User: The target is the DNA primase/polymerase bifunctional N-terminal domain-containing protein from Actinomycetes: MPNWVCADGKRPIQVDGSPASSTMPSTWSSFAEVLASNAGDGYGFMLGHGSGIGCHDLDNAFNDAGRLEPWAVDVLAAIESPIFAEVSQSGRGLHVFVHAVEVRGFRRSMPNGGGHEFYSRGRFIRTTGNVWSWF

The starting minibinder is: MSEEKKEQLKKLAELIAKGEVQGAVIKVKKEDKEEFKEEFVKIFKDTLNKFGIDEVKIVFDPDRENENHIEVEVDVPLGGKKKRKFIVVLLI

Structure prediction before any mutation:
Amino acid sequence: MPNWVCADGKRPIQVDGSPASSTMPSTWSSFAEVLASNAGDGYGFMLGHGSGIGCHDLDNAFNDAGRLEPWAVDVLAAIESPIFAEVSQSGRGLHVFVHAVEVRGFRRSMPNGGGHEFYSRGRFIRTTGNVWSWF
Amino acid sequence: MSEEKKEQLKKLAELIAKGEVQGAVIKVKKEDKEEFKEEFVKIFKDTLNKFGIDEVKIVFDPDRENENHIEVEVDVPLGGKKKRKFIVVLLI
Repeated sequence: MPNWVCADGKRPIQVDGSPASSTMPSTWSSFAEVLASNAGDGYGFMLGHGSGIGCHDLDNAFNDAGRLEPWAVDVLAAIESPIFAEVSQSGRGLHVFVHAVEVRGFRRSMPNGGGHEFYSRGRFIRTTGNVWSWF
Repeated sequence: MSEEKKEQLKKLAELIAKGEVQGAVIKVKKEDKEEFKEEFVKIFKDTLNKFGIDEVKIVFDPDRENENHIEVEVDVPLGGKKKRKFIVVLLI
């Protein structure tokens, strides 16, 4: 799946270190190609272009004690097709990748400074590999 | 509680022992919740012990505002006596 990029912080970059764009698939690469690259400090995933993958971004989902807010638990309970989950780079959020058709995204404010966003196209997600399993 | 769910708990404990996950979400039927807690403790302690992790602390609902959380604390087998904490969240 050629939807991967390298990352420098929150900036998507190509395997050669030049800028990548969430609207230019020619700037994306396979997972194997990004793993082989030394560019940047990590990796990211580009939603869309037939990937069939969307992402729920649960911002400030973890409180100071490392517990999920009740609103975040409710969001997770409603997800029917999870593929992969990880803790965001800040340590306070959760990315949940799902099977999805390409649709217009949304952003909702949630209690206690939280945010719930969903995207399935035209969006860069900085990945972390801080995996949460789903059973 | 199904055998499939018990197998999933063994797998999660193995992933924790190997350092391959940071936490988990587990779907649990409401009627199974008490049996699930009993099996969780049994399976996690047994499985983690097989990986050489002898000190396992499991705390259910460590605070009232964030119910259906399980905190698992294990010692790091490599020197330094550091402890690692994992959060498991139940979807009921």

Where do they meet?

Reply: The binder's first strand pairs with target S133 to F135, while its first helix rests against F135. Other binder strands and a loop cover target R67, L68, L76 and A77. All structures here are modeled, so every effect on binding is a prediction, not a measurement.

User: Could V21->T + V25->L strengthen binding?

Reply: Yes, predicted binding improves, making this the current lead. Binder V21 only grazes the target, whereas threonine's hydroxyl allows hydrogen bonds at target S133 and V131. The longer L25 keeps the strand pairing and reaches target L76. Either replacement could account for the gain.

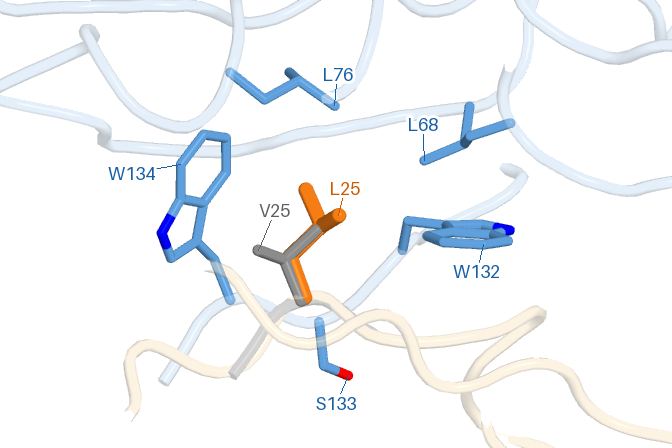
V25->L near target L76, W132 and W134, with the old side chain gray, the new one orange and target residues blue. Dashes in these pictures mark polar contacts in a single prediction; the discussion ignores those that don't recur across predictions.

User: Would G23->Q + K27->F be preferred over the current lead?

Reply: No, predicted binding is far worse. Binder G23 and K27 make backbone hydrogen bonds to target S133 and F135 in the lead, but this design has no reliable placement, leaving the cause uncertain.

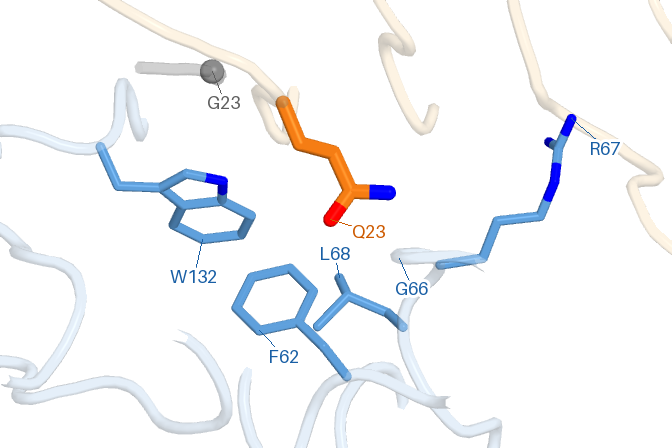
G23->Q near target R67, L68 and W132.

User: If I skip Q8->I + G23->M, do I miss a better binder?

Reply: No, expected binding falls sharply. Binder Q8 normally touches target F135, but again no trustworthy complex emerges. Both designs replace G23, suggesting little room for a side chain there, though neither isolates it.

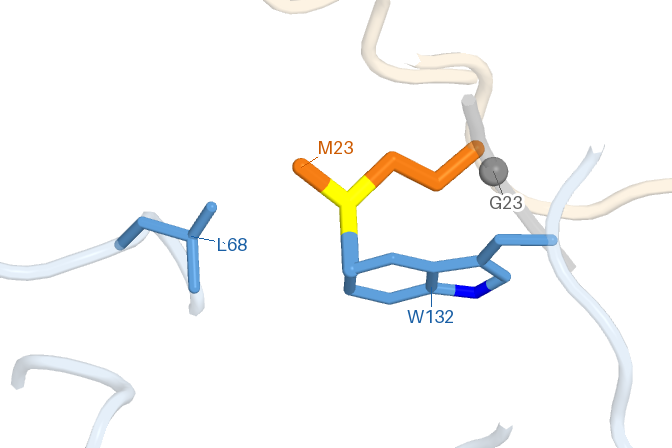
G23->M near target L68 and W132.

User: Might I26->W + N66->A tighten binding?

Reply: No, binding is predicted to weaken. Binder W26 touches target F135 as isoleucine does. A66 still meets target R67 but lacks asparagine's hydrogen bonds to target N63 and the L68 backbone, a plausible cost.

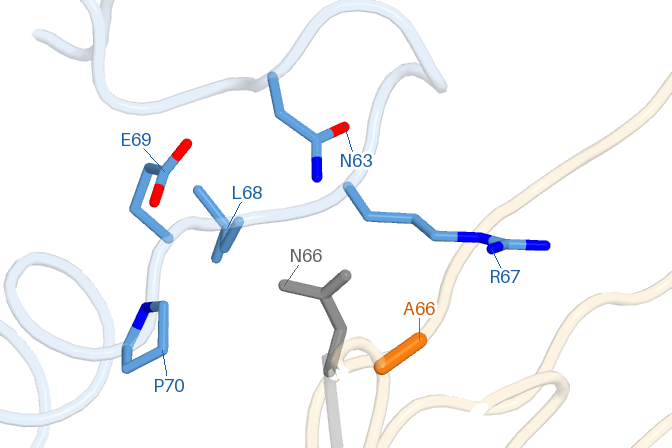
N66->A near target N63, R67 and L68.

User: Would N68->K + H69->F beat the current lead?

Reply: Yes, it is predicted to bind better and becomes the current lead. Binder position 68, previously without a steady contact, forms a salt bridge with target D74. Binder F69 trades histidine's contacts at target R67 and L68 for hydrophobic packing on V73. The binder also shifts, losing its D63 salt bridge to target R67 and bringing its own R64 against that residue, so the credit is hard to divide.

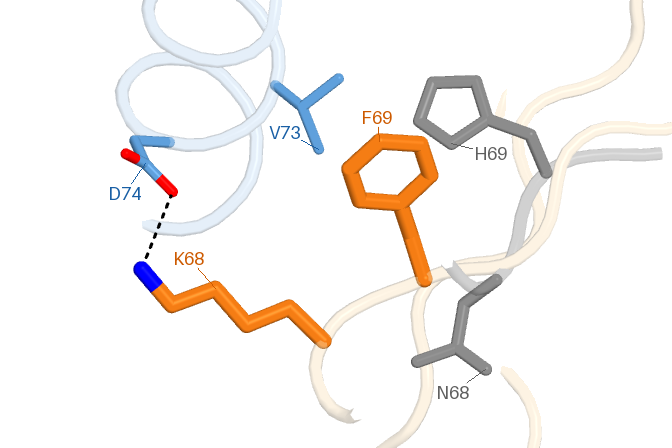
N68->K + H69->F beside target V73 and D74, with the old binder superimposed on the new pose.

User: Would dropping A24->Q + L25->S mean missing a better binder?

Reply: No, modeled binding is much poorer, with no dependable pose. In the lead, binder A24 sits against target S133, and L25 against L76 and W134. Glutamine may crowd the strand, while serine offers little hydrophobic surface.

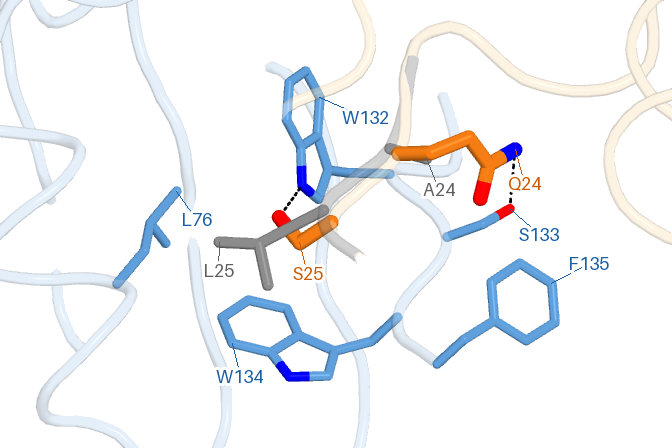
A24->Q + L25->S near target L76, S133 and W134.

User: Could T21->I + Q22->K boost binding?

Reply: No, a large decline is predicted. Binder I21 touches target V131 but cannot make threonine's hydrogen bonds to S133. K22 keeps most of glutamine's contacts, so the missing hydroxyl is the likelier cause. Binder F86 and V88 also lose their hold on the target loop around R67.

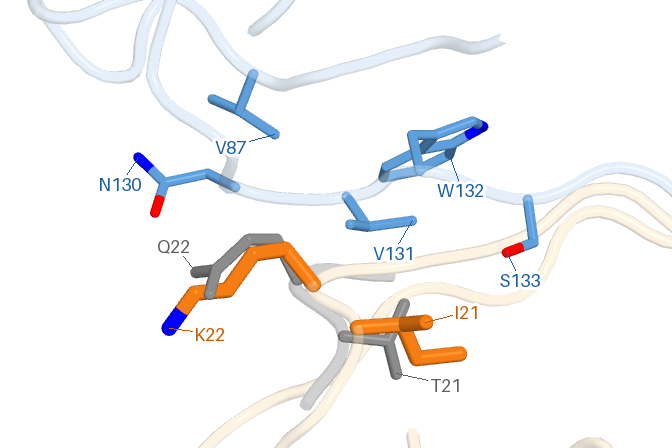
T21->I + Q22->K near target N130, V131 and S133.

User: Is Q22->N + P77->D preferable to the current lead?

Reply: No, predicted binding is about equal, so the lead stays. Binder N22 gives up packing on target V87 and V131 but adds hydrogen bonds to the N130 and V131 backbone, perhaps an even trade. Binder position 77 has no steady contact either way.

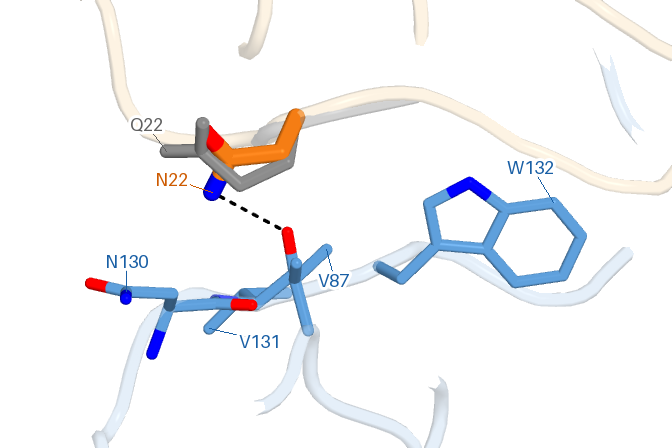
Q22->N near target V87, N130 and V131.

User: I'm tempted to pass over K5->E + I26->L. Would I lose a better binder?

Reply: No, expected binding drops steeply. Binder position 5 loses only a glancing touch on target F135, and L26 still packs there. Binder K27 loses its backbone bond to F135, and F86 leaves target G66 and R67, but the local contacts don't explain so large a decline.

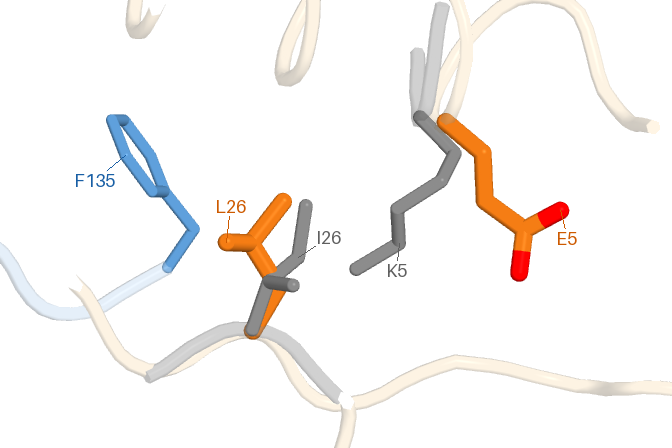
K5->E + I26->L near target F135.

User: Could K5->A + L12->I improve binding?

Reply: No, computed binding stays about level, and the lead is unchanged. Binder I12 covers target F135 as leucine does, and A5 makes no steady contact. Binder I26 and K27 lose their F135 contacts, apparently at little cost.

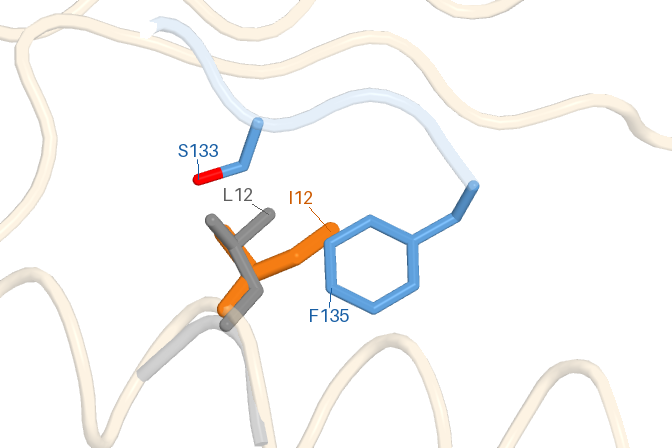
L12->I near target S133 and F135.

User: Would A24->Y + L25->E engage the target better than the current lead?

Reply: No, predictions strongly favor the lead, and this design finds no convincing pose. Tyrosine may be too bulky where alanine meets target S133, and glutamate would put a charge against hydrophobic target L76 and W134.

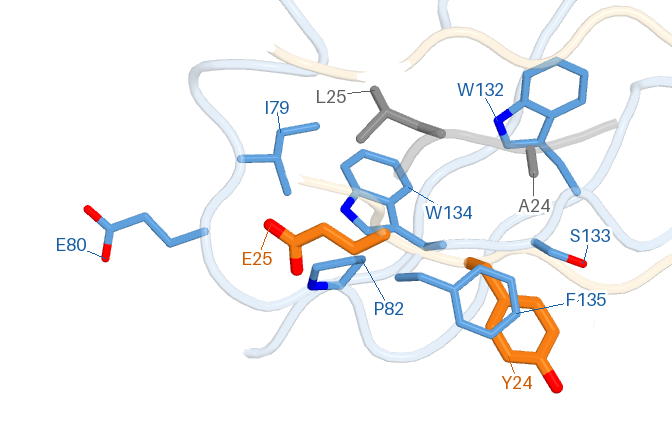
A24->Y + L25->E superimposed on the earlier pose, near target W132, S133 and W134.

User: Would leaving out R64->M + F86->D cost me a better binder?

Reply: No, computed binding is far weaker. Despite their like charges, binder R64 lies against target R67, and it hydrogen bonds to the target's L68 backbone. Methionine does neither. Binder D86 scarcely reaches target G66 and R67, which phenylalanine's ring covers. Both losses may matter.

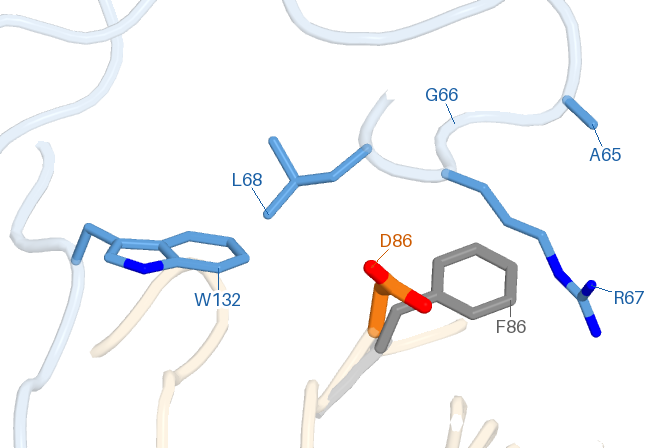
F86->D near target G66, R67 and L68.

User: Might R64->E + L90->N raise affinity?

Reply: No, predicted affinity falls greatly. Glutamate might seem a natural partner for target R67, yet binder E64 makes no steady contact. Polar N90 largely loses leucine's packing on target A77, and binder T21 loses its bonds to target S133.

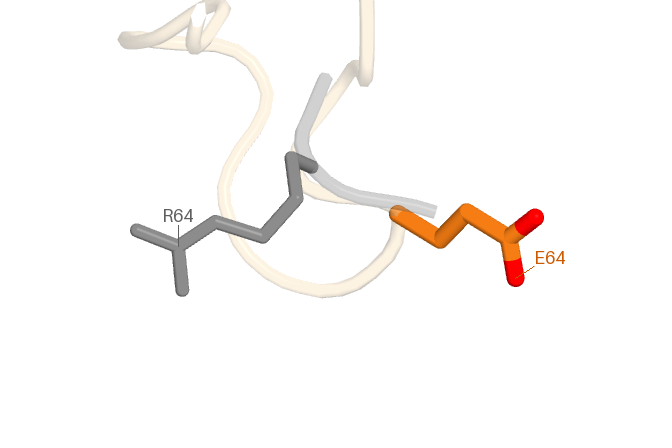
R64->E, with the old binder superimposed on the new pose and no target residue close enough to draw.

User: Would K27->F + F69->I be favored over the current lead?

Reply: No, the lead is predicted to bind better. Binder F27 keeps its backbone bond to target F135 and adds packing on W134. However, the smaller I69 hardly reaches target V73, and binder K68 loses its salt bridge to target D74, which probably outweighs that addition.

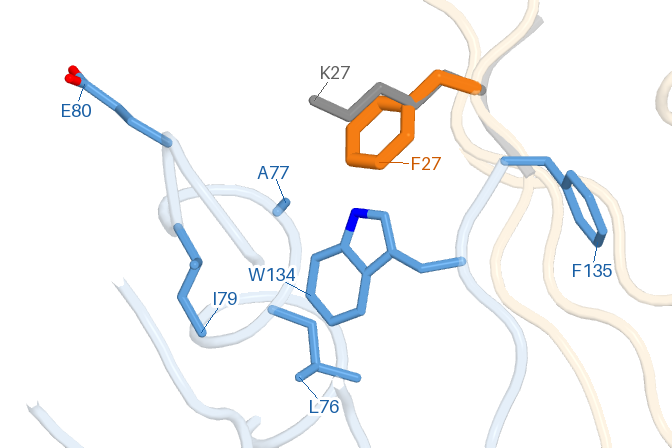
K27->F near target W134 and F135.

User: If I set aside R64->A + V88->T, am I missing a better binder?

Reply: No, modeled binding declines severely. Binder A64 loses arginine's contacts with target R67 and L68. T88 is valine's size but more polar, and it leaves the hydrophobic target L68 and V73. Binder E73 also loses its salt bridge to target R67.

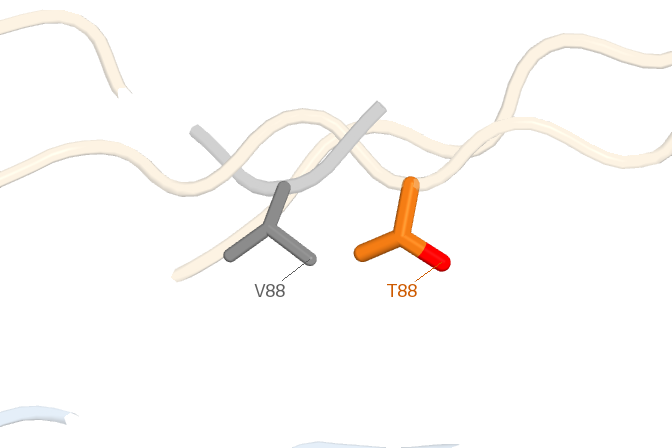
V88->T, with the old binder superimposed on the new pose and no target residue near enough to draw.

User: Could L12->E + A24->R enhance binding?

Reply: No, it is predicted to reduce binding greatly. Binder E12 only brushes target F135, and R24 only brushes W132 and S133, so snug nonpolar contacts give way to loose charged ones. Binder T21's bonds to target S133 also disappear.

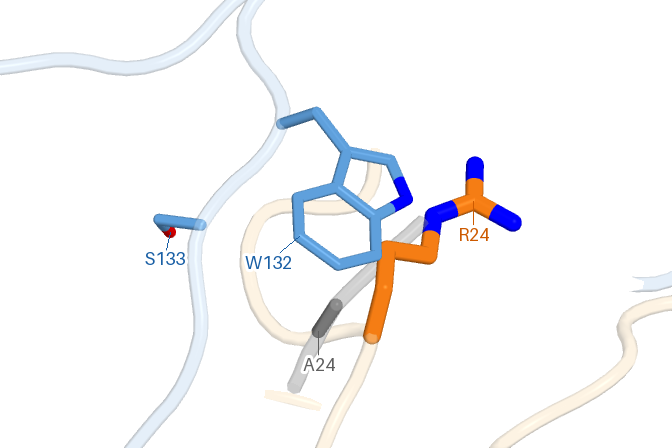
A24->R near target W132 and S133.

User: Would T21->V + L90->V outperform the current lead?

Reply: No, predicted binding is much weaker. Binder V21 touches target V131 but, like isoleucine, lacks the hydroxyl for bonding to S133. The shorter V90 loses target A77, although binder L91 now touches it.

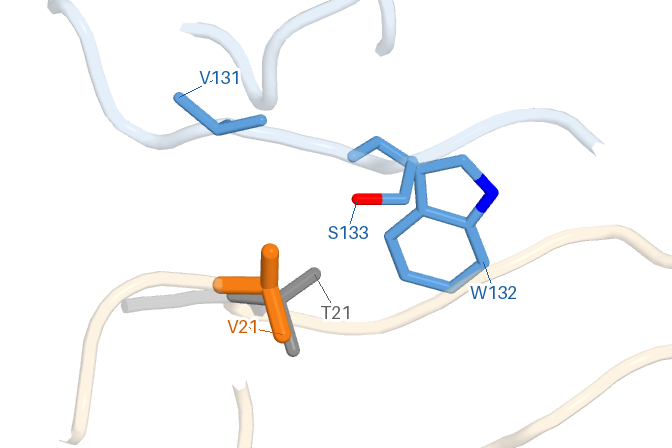
T21->V near target V131, W132 and S133.

User: Which design is best overall, and what does this target want?

Reply: The best carries V21->T + V25->L + N68->K + H69->F. It has a confidently modeled interface and is predicted to bind far better than the start.

Its sequence is: MSEEKKEQLKKLAELIAKGETQGALIKVKKEDKEEFKEEFVKIFKDTLNKFGIDEVKIVFDPDRENEKFIEVEVDVPLGGKKKRKFIVVLLI

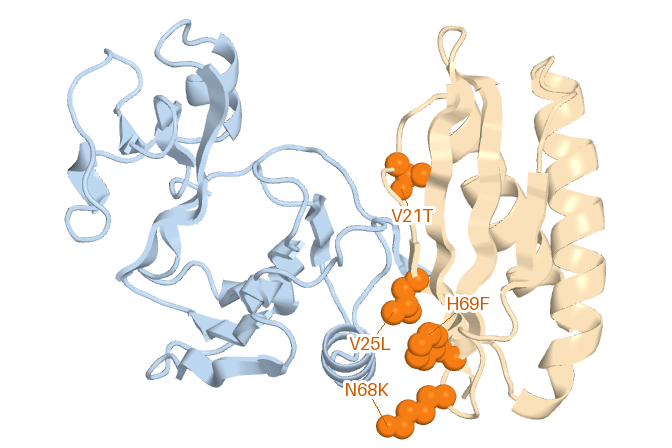
The whole final complex, with the target pale blue, the binder pale orange and side chains that differ from the start as orange spheres.

Because replacements come in pairs, individual preferences are inferences. Along the target's V131 to F135 stretch, the predictions favor backbone pairing supported by a hydroxyl at binder 21, glutamine or asparagine at 22, glycine at 23, alanine at 24 and leucine at 25. Leucine or isoleucine at binder 12 suits target F135.

Elsewhere, they favor binder K68 opposite target D74 and an aromatic F69 against target V73. Around target R67, they favor retaining binder R64, E71, E73 and F86, with hydrophobic V88 on target L68 and V73, and L90 on target A77.

They disfavor larger side chains at binder 23 and 24, purely hydrophobic ones at 21, polar or charged ones at 12, 25, 86, 88 and 90, and replacing R64 merely because it faces another arginine.